Nanobody variants against sporulation initiation phosphotransferase F

The target is sporulation initiation phosphotransferase F from Burkholderiaceae: MTKRVLIADDDDDALSCLANLLTGLGHQVAQASSGVQALDVARQFAPEVVILDLGMSPMDGLSAARALRALPEGPAMLLVALTGWGQPQHHAMTQEAGFDIHLVKPVSIDQLGFILSMTQP

The starting nanobody, numbered sequentially along the chain: QVQLVESGGGLVQAGDSLRLACAASGISISDYIMGWFRQAPGKEREYIARIMGPNDAAYYADSVKGRYTISRDNAKNTAYLQMNSLKPEDTANYYCAAVRPFAGGFTPERLGYWGQGTQVTVSS

The two are predicted to dock like this:
Amino acid sequence: MTKRVLIADDDDDALSCLANLLTGLGHQVAQASSGVQALDVARQFAPEVVILDLGMSPMDGLSAARALRALPEGPAMLLVALTGWGQPQHHAMTQEAGFDIHLVKPVSIDQLGFILSMTQP
Amino acid sequence: QVQLVESGGGLVQAGDSLRLACAASGISISDYIMGWFRQAPGKEREYIARIMGPNDAAYYADSVKGRYTISRDNAKNTAYLQMNSLKPEDTANYYCAAVRPFAGGFTPERLGYWGQGTQVTVSS
């Protein structure tokens, strides 16, 4: 089941690695290196799933999630936070920003596959 | 141990309604994303619907939008799928799933759980 997946991370190596993983699972992958770019790509790509790193600059992942939710297709998107921050207060922040799922790095292929199975255009 | 047990499947005619239930034990479903999936013979498992968050936000696959409703009763620890206007192409084994919304890292905890399924057969 092919999904349109947008991934955003300002670490180019992490971005390439995740893109290769998701492409290997059979998905269409669009990449962004910032929150601003993620919004621009989302308008054209119409992702079903968006995976955002929270530590991006200059627009952080929380701000990007709020802006994505404001898009016409935003309420239907599955928004996934992918981050090194694993404290309960961080989960509260991502929930408040509109993320559906908060994944603490590292994550496995199985975890990503399961989450992607929960979406439909 | 965690269990998800689906019930409510059966043989019905096109146009009929069915209500599936997914009774959970070993977890509190209010802390999880609950989903319904189906698998027709010879096909891959297909996502149908999910319900999540403190406001019970619900999302649906296009193939069932307008005909199916997902809900849950946290006090009974049970998720439901109301299926209306059933069609022969809705014939499948229906599974519920529970997924942790906060997971990952080095924790040994499972991301999620699957039920055993309940068969729905819709005759023309």
């Amino acid at each position: 089941m092919t999904k349109r997946v947008l991934i955003a991370d300002d670490d180019d190596d992490a971005l390439s690695c995740l893109a290769n993983l998701l492409t290997g699972l059979g998905h269409q992958v669009a990449q962004a290196s910032s929150g601003v770019q993620a919004l621009d790509v989302a308008r054209q790509f119409a992702p079903e799933v968006v995976i955002l790193d929270l530590g991006m600059s200059p627009m952080d992942g929380l701000s990007a999630a709020r802006a994505l939710r404001a898009l016409p297709e935003g309420p239907a998107m599955l928004l996934v936070a992918l981050t090194g921050w694993g404290q309960p207060q961080h989960h509260a922040m991502t929930q408040e920003a509109g993320f559906d799922i908060h994944l603490v790095k590292p994550v496995s292929i199985d975890q990503l596959g399961f989450i992607l199975s929960m979406t439909q255009p | 141990q965690v269990q998800l047990v689906e019930s409510g499947g059966g043989l019905v005619q096109a146009g009929d309604s069915l209500r599936l239930a997914c009774a959970a034990s070993g977890i509190s479903i209010s802390d999880y994303i609950m989903g319904w999936f189906r698998q027709a013979p010879g096909k891959e498992r297909e996502y149908i619907a999910r319900i999540m968050g403190p406001n019970d936000a619900a999302y649906y696959a296009d193939s069932v939008k307008g005909r199916y409703t997902i809900s849950r009763d946290n006090a009974k620890n049970t998720a439901y799928l109301q299926m209306n206007s059933l069609k022969p192409e809705d014939t499948a084994n229906y599974y519920c799933a529970a997924v942790r919304p906060f997971a990952g890292g080095f924790t040994p905890e499972r991301l999620g759980y699957w039920g055993q399924g309940t068969q729905v057969t819709v005759s023309s």

All structures and binding outcomes here are computed predictions, not measurements.

1. In the binder's CDR3, Val99 touches target Phe114 and Met118; Phe102 touches target Gly86, His91, His102 and Val104; and Leu111 touches target Gln111, Phe114 and Ile115. What does Val99Leu + Phe102Asp + Leu111Tyr do? Prediction: Affinity falls sharply, and no reliable pose emerges. Trading a well-packed ring for a charge may contribute. The starting sequence remains the working design.

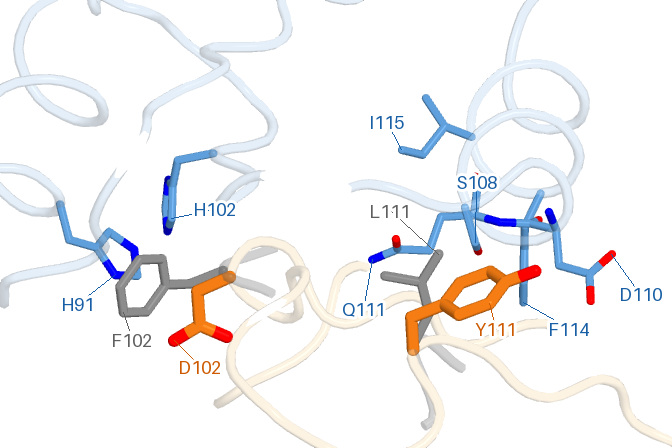
Phe102Asp and Leu111Tyr near target His91, His102 and Phe114, with old side chains gray, new ones orange and target residues blue. Each close-up shows one of several predicted models, with close polar atoms joined by dashes; the text follows the consensus of the predictions, so the two can differ.

2. Binder Pro101 shares a backbone hydrogen bond with target His102, while Phe102 and Leu111 pack as above. How does Pro101Thr + Phe102Tyr + Leu111Phe fare? Prediction: It binds more tightly and becomes the working design. Thr101 keeps the bond, Tyr102 adds one to the target's Gly86 backbone, and Phe111 also reaches target Leu103. Binder Arg50, Tyr59 and Asp62 gain hydrogen bonds, although Gly105 loses one. Both rings plausibly help, but neither is tested alone.

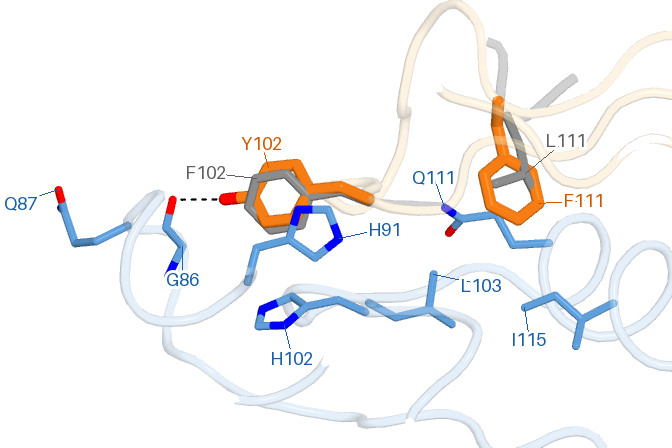
Phe102Tyr and Leu111Phe beside target Gly86, His91 and Leu103.

3. Binder Val99 rests against target Phe114 and Met118, and Tyr113 grazes that same phenylalanine. What follows from Val99Glu + Tyr113Asp? Prediction: Binding is much weaker, with no dependable pose. Two carboxylates probably suit this nonpolar surface poorly.

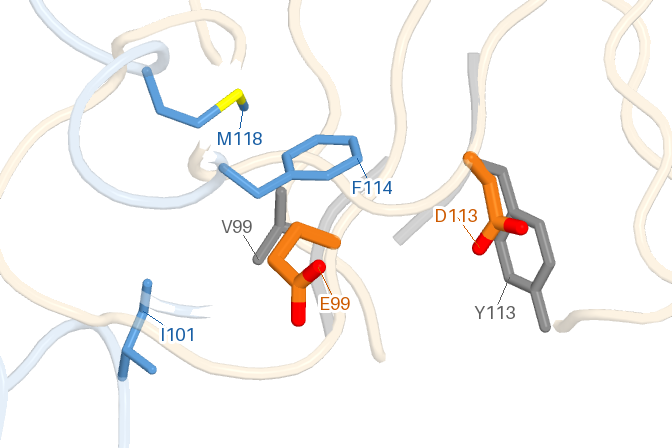
Val99Glu and Tyr113Asp overlaid on the earlier pose, near target Phe114 and Met118.

4. Binder Met52, in CDR2, lies against target Asp100, while Phe106 in CDR3 currently has no lasting contact. What about Met52Gln + Phe106Gly? Prediction: Affinity falls. Gln52 hydrogen-bonds to target Asp100 and Gly106 makes no stable contact, so the contacts do not explain the loss.

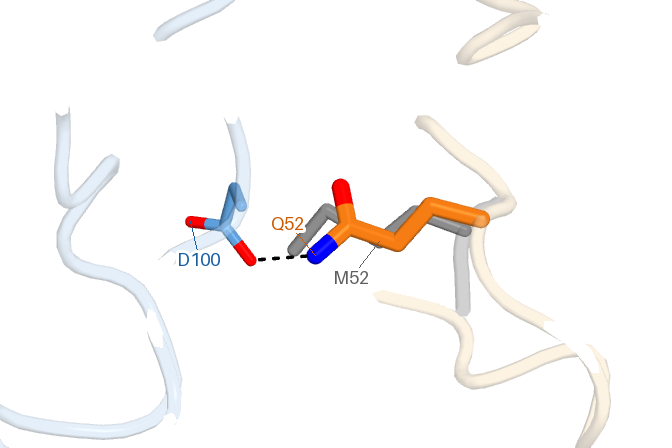
Met52Gln beside target Asp100.

5. In CDR1, binder Ile33 meets target Ile101, and Met34 brushes target Met118. How does Ile33Gln + Met34Phe compare? Prediction: It binds far more weakly, and its placement is uncertain. Glutamine may spoil a hydrophobic contact, or phenylalanine may crowd the nanobody's core.

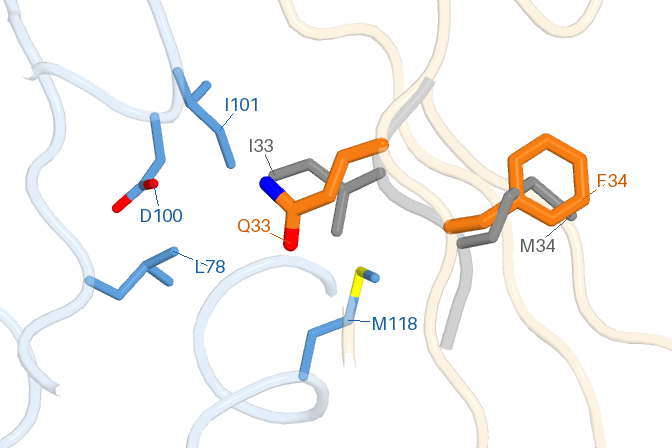
Ile33Gln and Met34Phe near target Ile101 and Met118.

6. Binder Thr101 pairs backbone to backbone with target His102, and Ala103 does so with target His102 and Val104. Binder Tyr113 skims target Phe114. What happens with Thr101Ser + Ala103Pro + Tyr113His? Prediction: Affinity drops steeply. Ser101 and His113 keep the old contacts, but Pro103 loses both bonds. Proline has no backbone NH, so it probably disrupts the pairing with the target's strand.

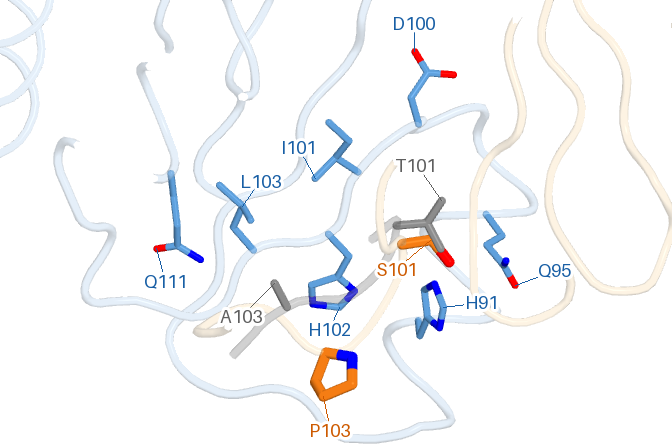
Ala103Pro and Thr101Ser near target His102 and Leu103.

7. In CDR3, binder Ala98 makes no stable contact, while Tyr102 bonds to target Gly86 and packs against His91, His102 and Val104 there. What is the effect of Ala98Met + Tyr102Ser? Prediction: The variant binds more weakly. Met98 only grazes target Phe114 and Met118, and Ser102 retains just target His91, now with a hydrogen bond. That bond seems a poor substitute for a broad ring.

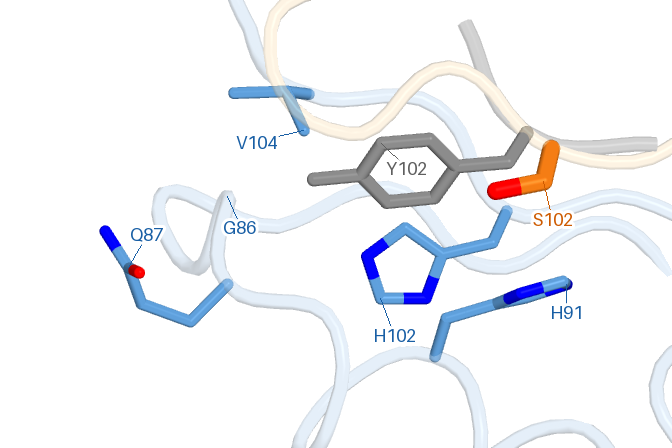
Tyr102Ser beside target Gly86, His91 and Val104.

8. Binder Thr107 and Pro108, in CDR3, have no persistent target contacts. Does Thr107Ser + Pro108Ser matter? Prediction: Affinity rises, making this the working design. Neither serine engages the target, though framework Asp62 gains a hydrogen bond to target Gln120. The benefit may come indirectly through loop shape.

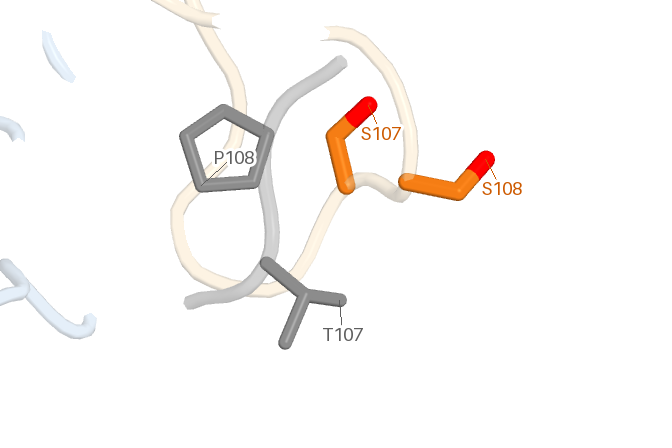
Pro108Ser and Thr107Ser, with the old binder overlaid on the new pose and no target residue close enough to draw.

9. Binder Ala103 pairs with the target's strand, and Phe106 now touches target Pro106. Binder Phe111 covers target Ile101, Leu103, Gln111, Phe114 and Ile115. Where does Ala103Tyr + Phe106Gly + Phe111Leu lead? Prediction: Affinity is about the same, and the working design stays. Tyr103 keeps the backbone bonds, touches target Leu103 and hydrogen-bonds to target Gln111. This may offset Gly106 losing contact and Leu111 retaining only target Gln111 and Ile115.

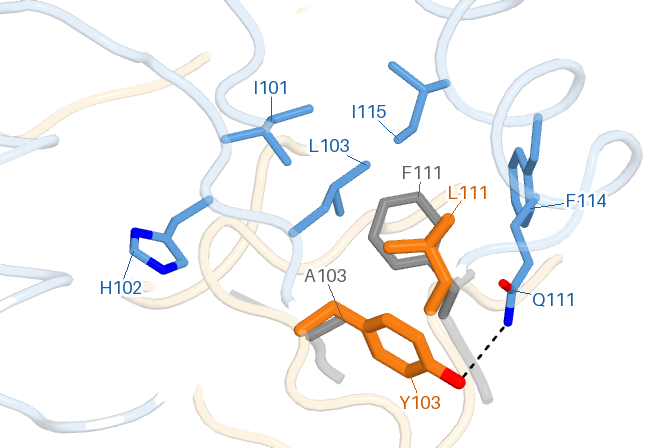
Phe111Leu and Ala103Tyr near target Leu103, Gln111 and Ile115.

10. Binder Met52 contacts target Asp100, Ala57 in CDR2 has no regular partner, and Phe106 contacts target Pro106. How does Met52Gln + Ala57Arg + Phe106Gly perform? Prediction: Binding weakens. Gln52 again bonds to target Asp100, while Arg57 and Gly106 find no partner. As in variant 4, that bond brings no net gain, and the cause of the loss is unclear.

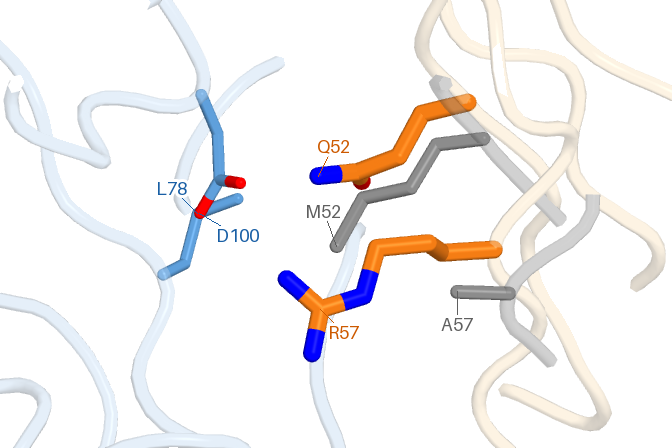
Met52Gln and Ala57Arg near target Leu78 and Asp100.

11. In CDR3, binder Arg100 brushes target Ile101, while Tyr102 bonds to target Gly86 and leans on both nearby histidines. What comes of Arg100Gly + Tyr102Gln? Prediction: Affinity falls a long way. Gly100 keeps the faint contact, but Gln102 holds only target His91, through packing and a hydrogen bond. Losing the ring again looks costly, and glycine may also loosen the loop.

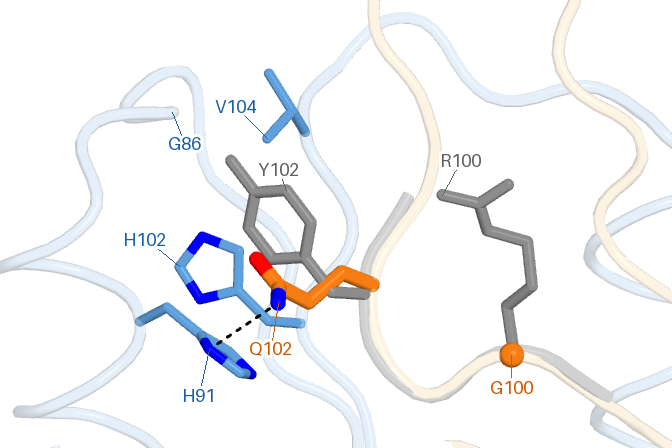
Tyr102Gln and Arg100Gly near target Gly86, His91 and His102.

12. Binder Phe111 covers the patch around target Leu103 and Phe114, whose ring binder Gly112 just reaches. What does Phe111Met + Gly112Leu bring? Prediction: Binding is much weaker. Met111 loses target Phe114, which Leu112 now packs against, and binder Phe37, Tyr47 and Arg50 each lose a contact. The added bulk at 112 may unsettle the wider fit.

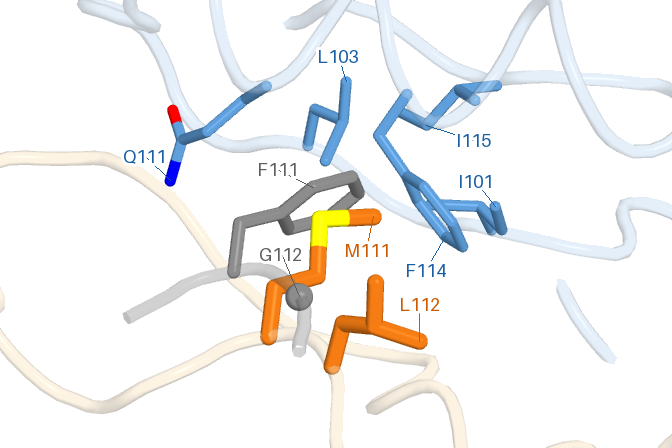
Phe111Met and Gly112Leu beside target Leu103, Phe114 and Ile115.

13. Binder Arg50, in CDR2, hydrogen-bonds to the backbone of target Ala76 and Met118, and Phe106 rests on target Pro106. How does Arg50Leu + Phe106Val turn out? Prediction: Affinity plunges, leaving no credible pose. Leucine cannot make arginine's side-chain bonds, the likelier cause given that variant 9 tolerates losing Phe106.

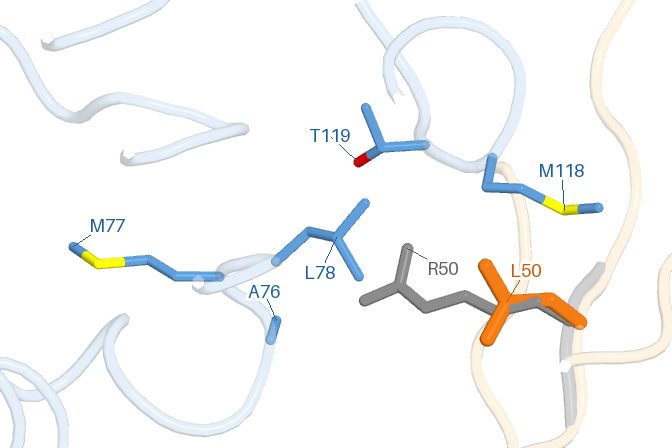
Arg50Leu overlaid on the earlier pose, near target Ala76 and Met118.

14. Binder Met52 touches target Asp100, and Gly105 in CDR3 shares a backbone bond with target Val104. What results from Met52Thr + Gly105Ala? Prediction: It binds more tightly and becomes the working design. Thr52 only skims target Asp100, and Ala105 lightly touches target Val104 and Lys105 without the bond. Binder Arg50 newly packs against target Leu78, but the contacts do not clearly explain the gain.

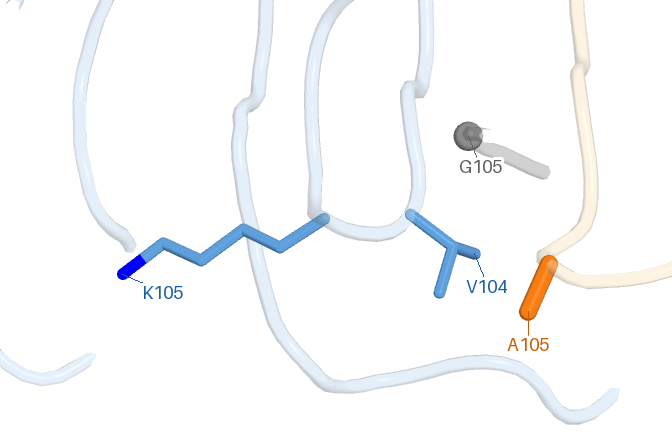
Gly105Ala near target Val104 and Lys105, with the old binder overlaid on the new pose.

15. Binder Ala105 grazes target Val104 and Lys105, while Phe111 spans the patch from target Ile101 to Ile115. What happens with Ala105Asp + Phe111Trp? Prediction: Affinity falls heavily. The pose shifts, Asp105 merely brushes target Gln111, and Trp111 keeps only target Phe114. Tryptophan may be too large here, although the new charge could also contribute.

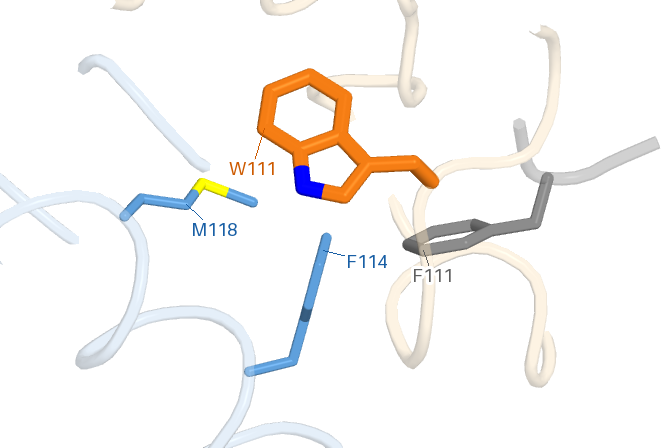
Phe111Trp near target Phe114 and Met118, with the old binder overlaid on the new pose.

16. Binder Arg50 bonds to target Ala76 and Met118 and touches target Leu78, while Thr101 pairs with target His102. How does Arg50Ser + Thr101Leu fare? Prediction: It binds far more weakly, with no trustworthy pose. Serine probably cannot reach arginine's partners, echoing variant 13, though Leu101 may share the cost.

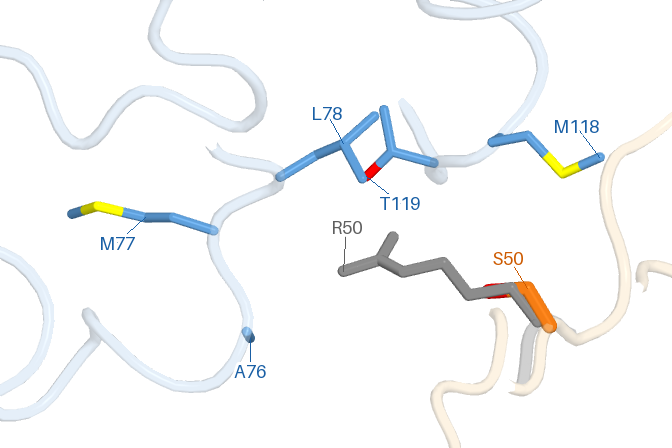
Arg50Ser overlaid on the earlier pose, near target Ala76, Leu78 and Met118.

17. Binder Arg100 grazes target Ile101, Ala103 pairs with the target's strand, and Phe111 covers the adjoining patch. What does Arg100Ala + Ala103Tyr + Phe111Leu do? Prediction: Affinity holds roughly level, and the working design stays. Ala100 keeps its light contact. As in variant 9, Tyr103 retains the backbone pairing and bonds to target Gln111, perhaps compensating for Leu111's smaller footprint.

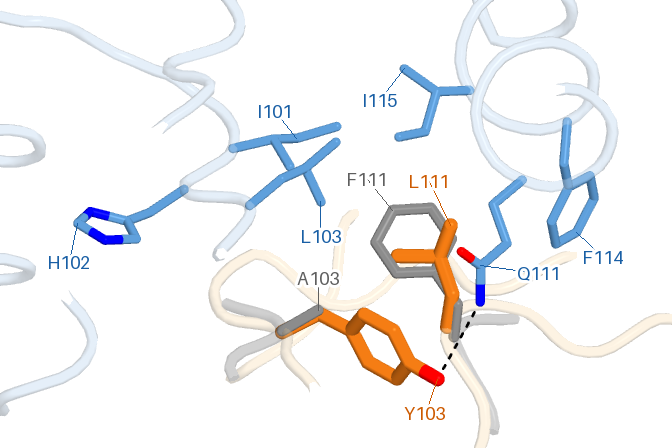
Phe111Leu and Ala103Tyr beside target Leu103, Gln111 and Phe114.

18. Binder Tyr59, in CDR2, packs against target Pro75 and Ala76 and bonds to the proline's backbone. Binder Ala105 skims target Val104 and Lys105. What about Tyr59Thr + Ala105Asn? Prediction: Affinity is essentially unchanged, and the variant is not carried forward. Thr59 keeps only target Ala76, Asn105 brushes target Pro106, and binder Phe106 gains target Val104. The tyrosine's bond appears dispensable in this combination.

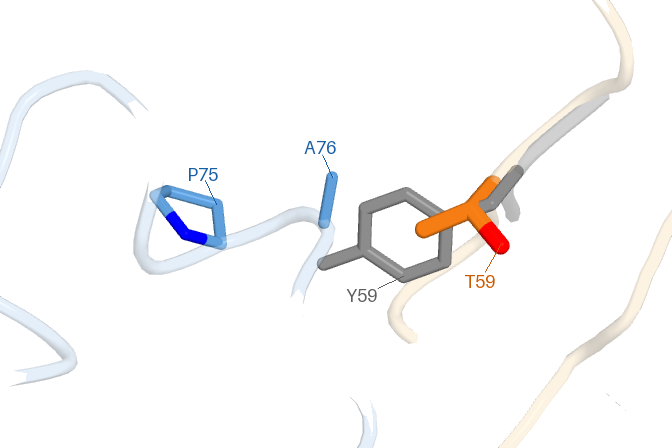
Tyr59Thr beside target Pro75 and Ala76.

The best design is variant 14, carrying Met52Thr + Pro101Thr + Phe102Tyr + Gly105Ala + Thr107Ser + Pro108Ser + Leu111Phe. It has a confidently modelled interface and is predicted to bind far more tightly than the start.

Its sequence: QVQLVESGGGLVQAGDSLRLACAASGISISDYIMGWFRQAPGKEREYIARITGPNDAAYYADSVKGRYTISRDNAKNTAYLQMNSLKPEDTANYYCAAVRTYAGAFSSERFGYWGQGTQVTVSS

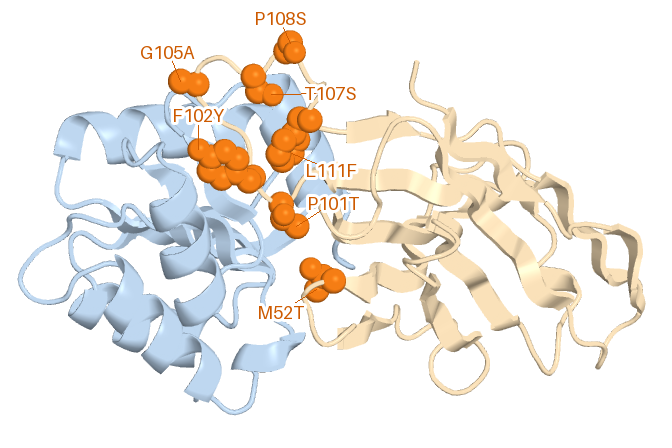
The final complex, with the target pale blue, the binder pale orange and side chains that differ from the start as orange spheres.

The predictions favor a CDR3 whose residues 101 and 103 pair backbone to backbone with target His102 and Val104. Between them, binder position 102 favors an aromatic ring against target His91, with tyrosine also bonding to target Gly86. Phenylalanine at binder 111 suits the largely nonpolar patch around target Leu103, Phe114 and Ile115, although leucine with Tyr103 does about as well. Binder Ile33, Phe37, Tyr47, Val99 and Trp114 extend the packing across target Ile101, Phe114 and Met118, and Arg50 supplies a long hydrogen-bond donor for the backbone of target Ala76 and Met118.

Because the changes come in groups, individual cautions are inferences. In the binder, the predictions argue against replacing Arg50, proline at 103, nonaromatic polar residues at 102, charge at 99, tryptophan at 111 and bulk at 112. They favor small side chains at 52, 105, 107 and 108, and a new hydrogen bond is no guarantee of higher predicted affinity.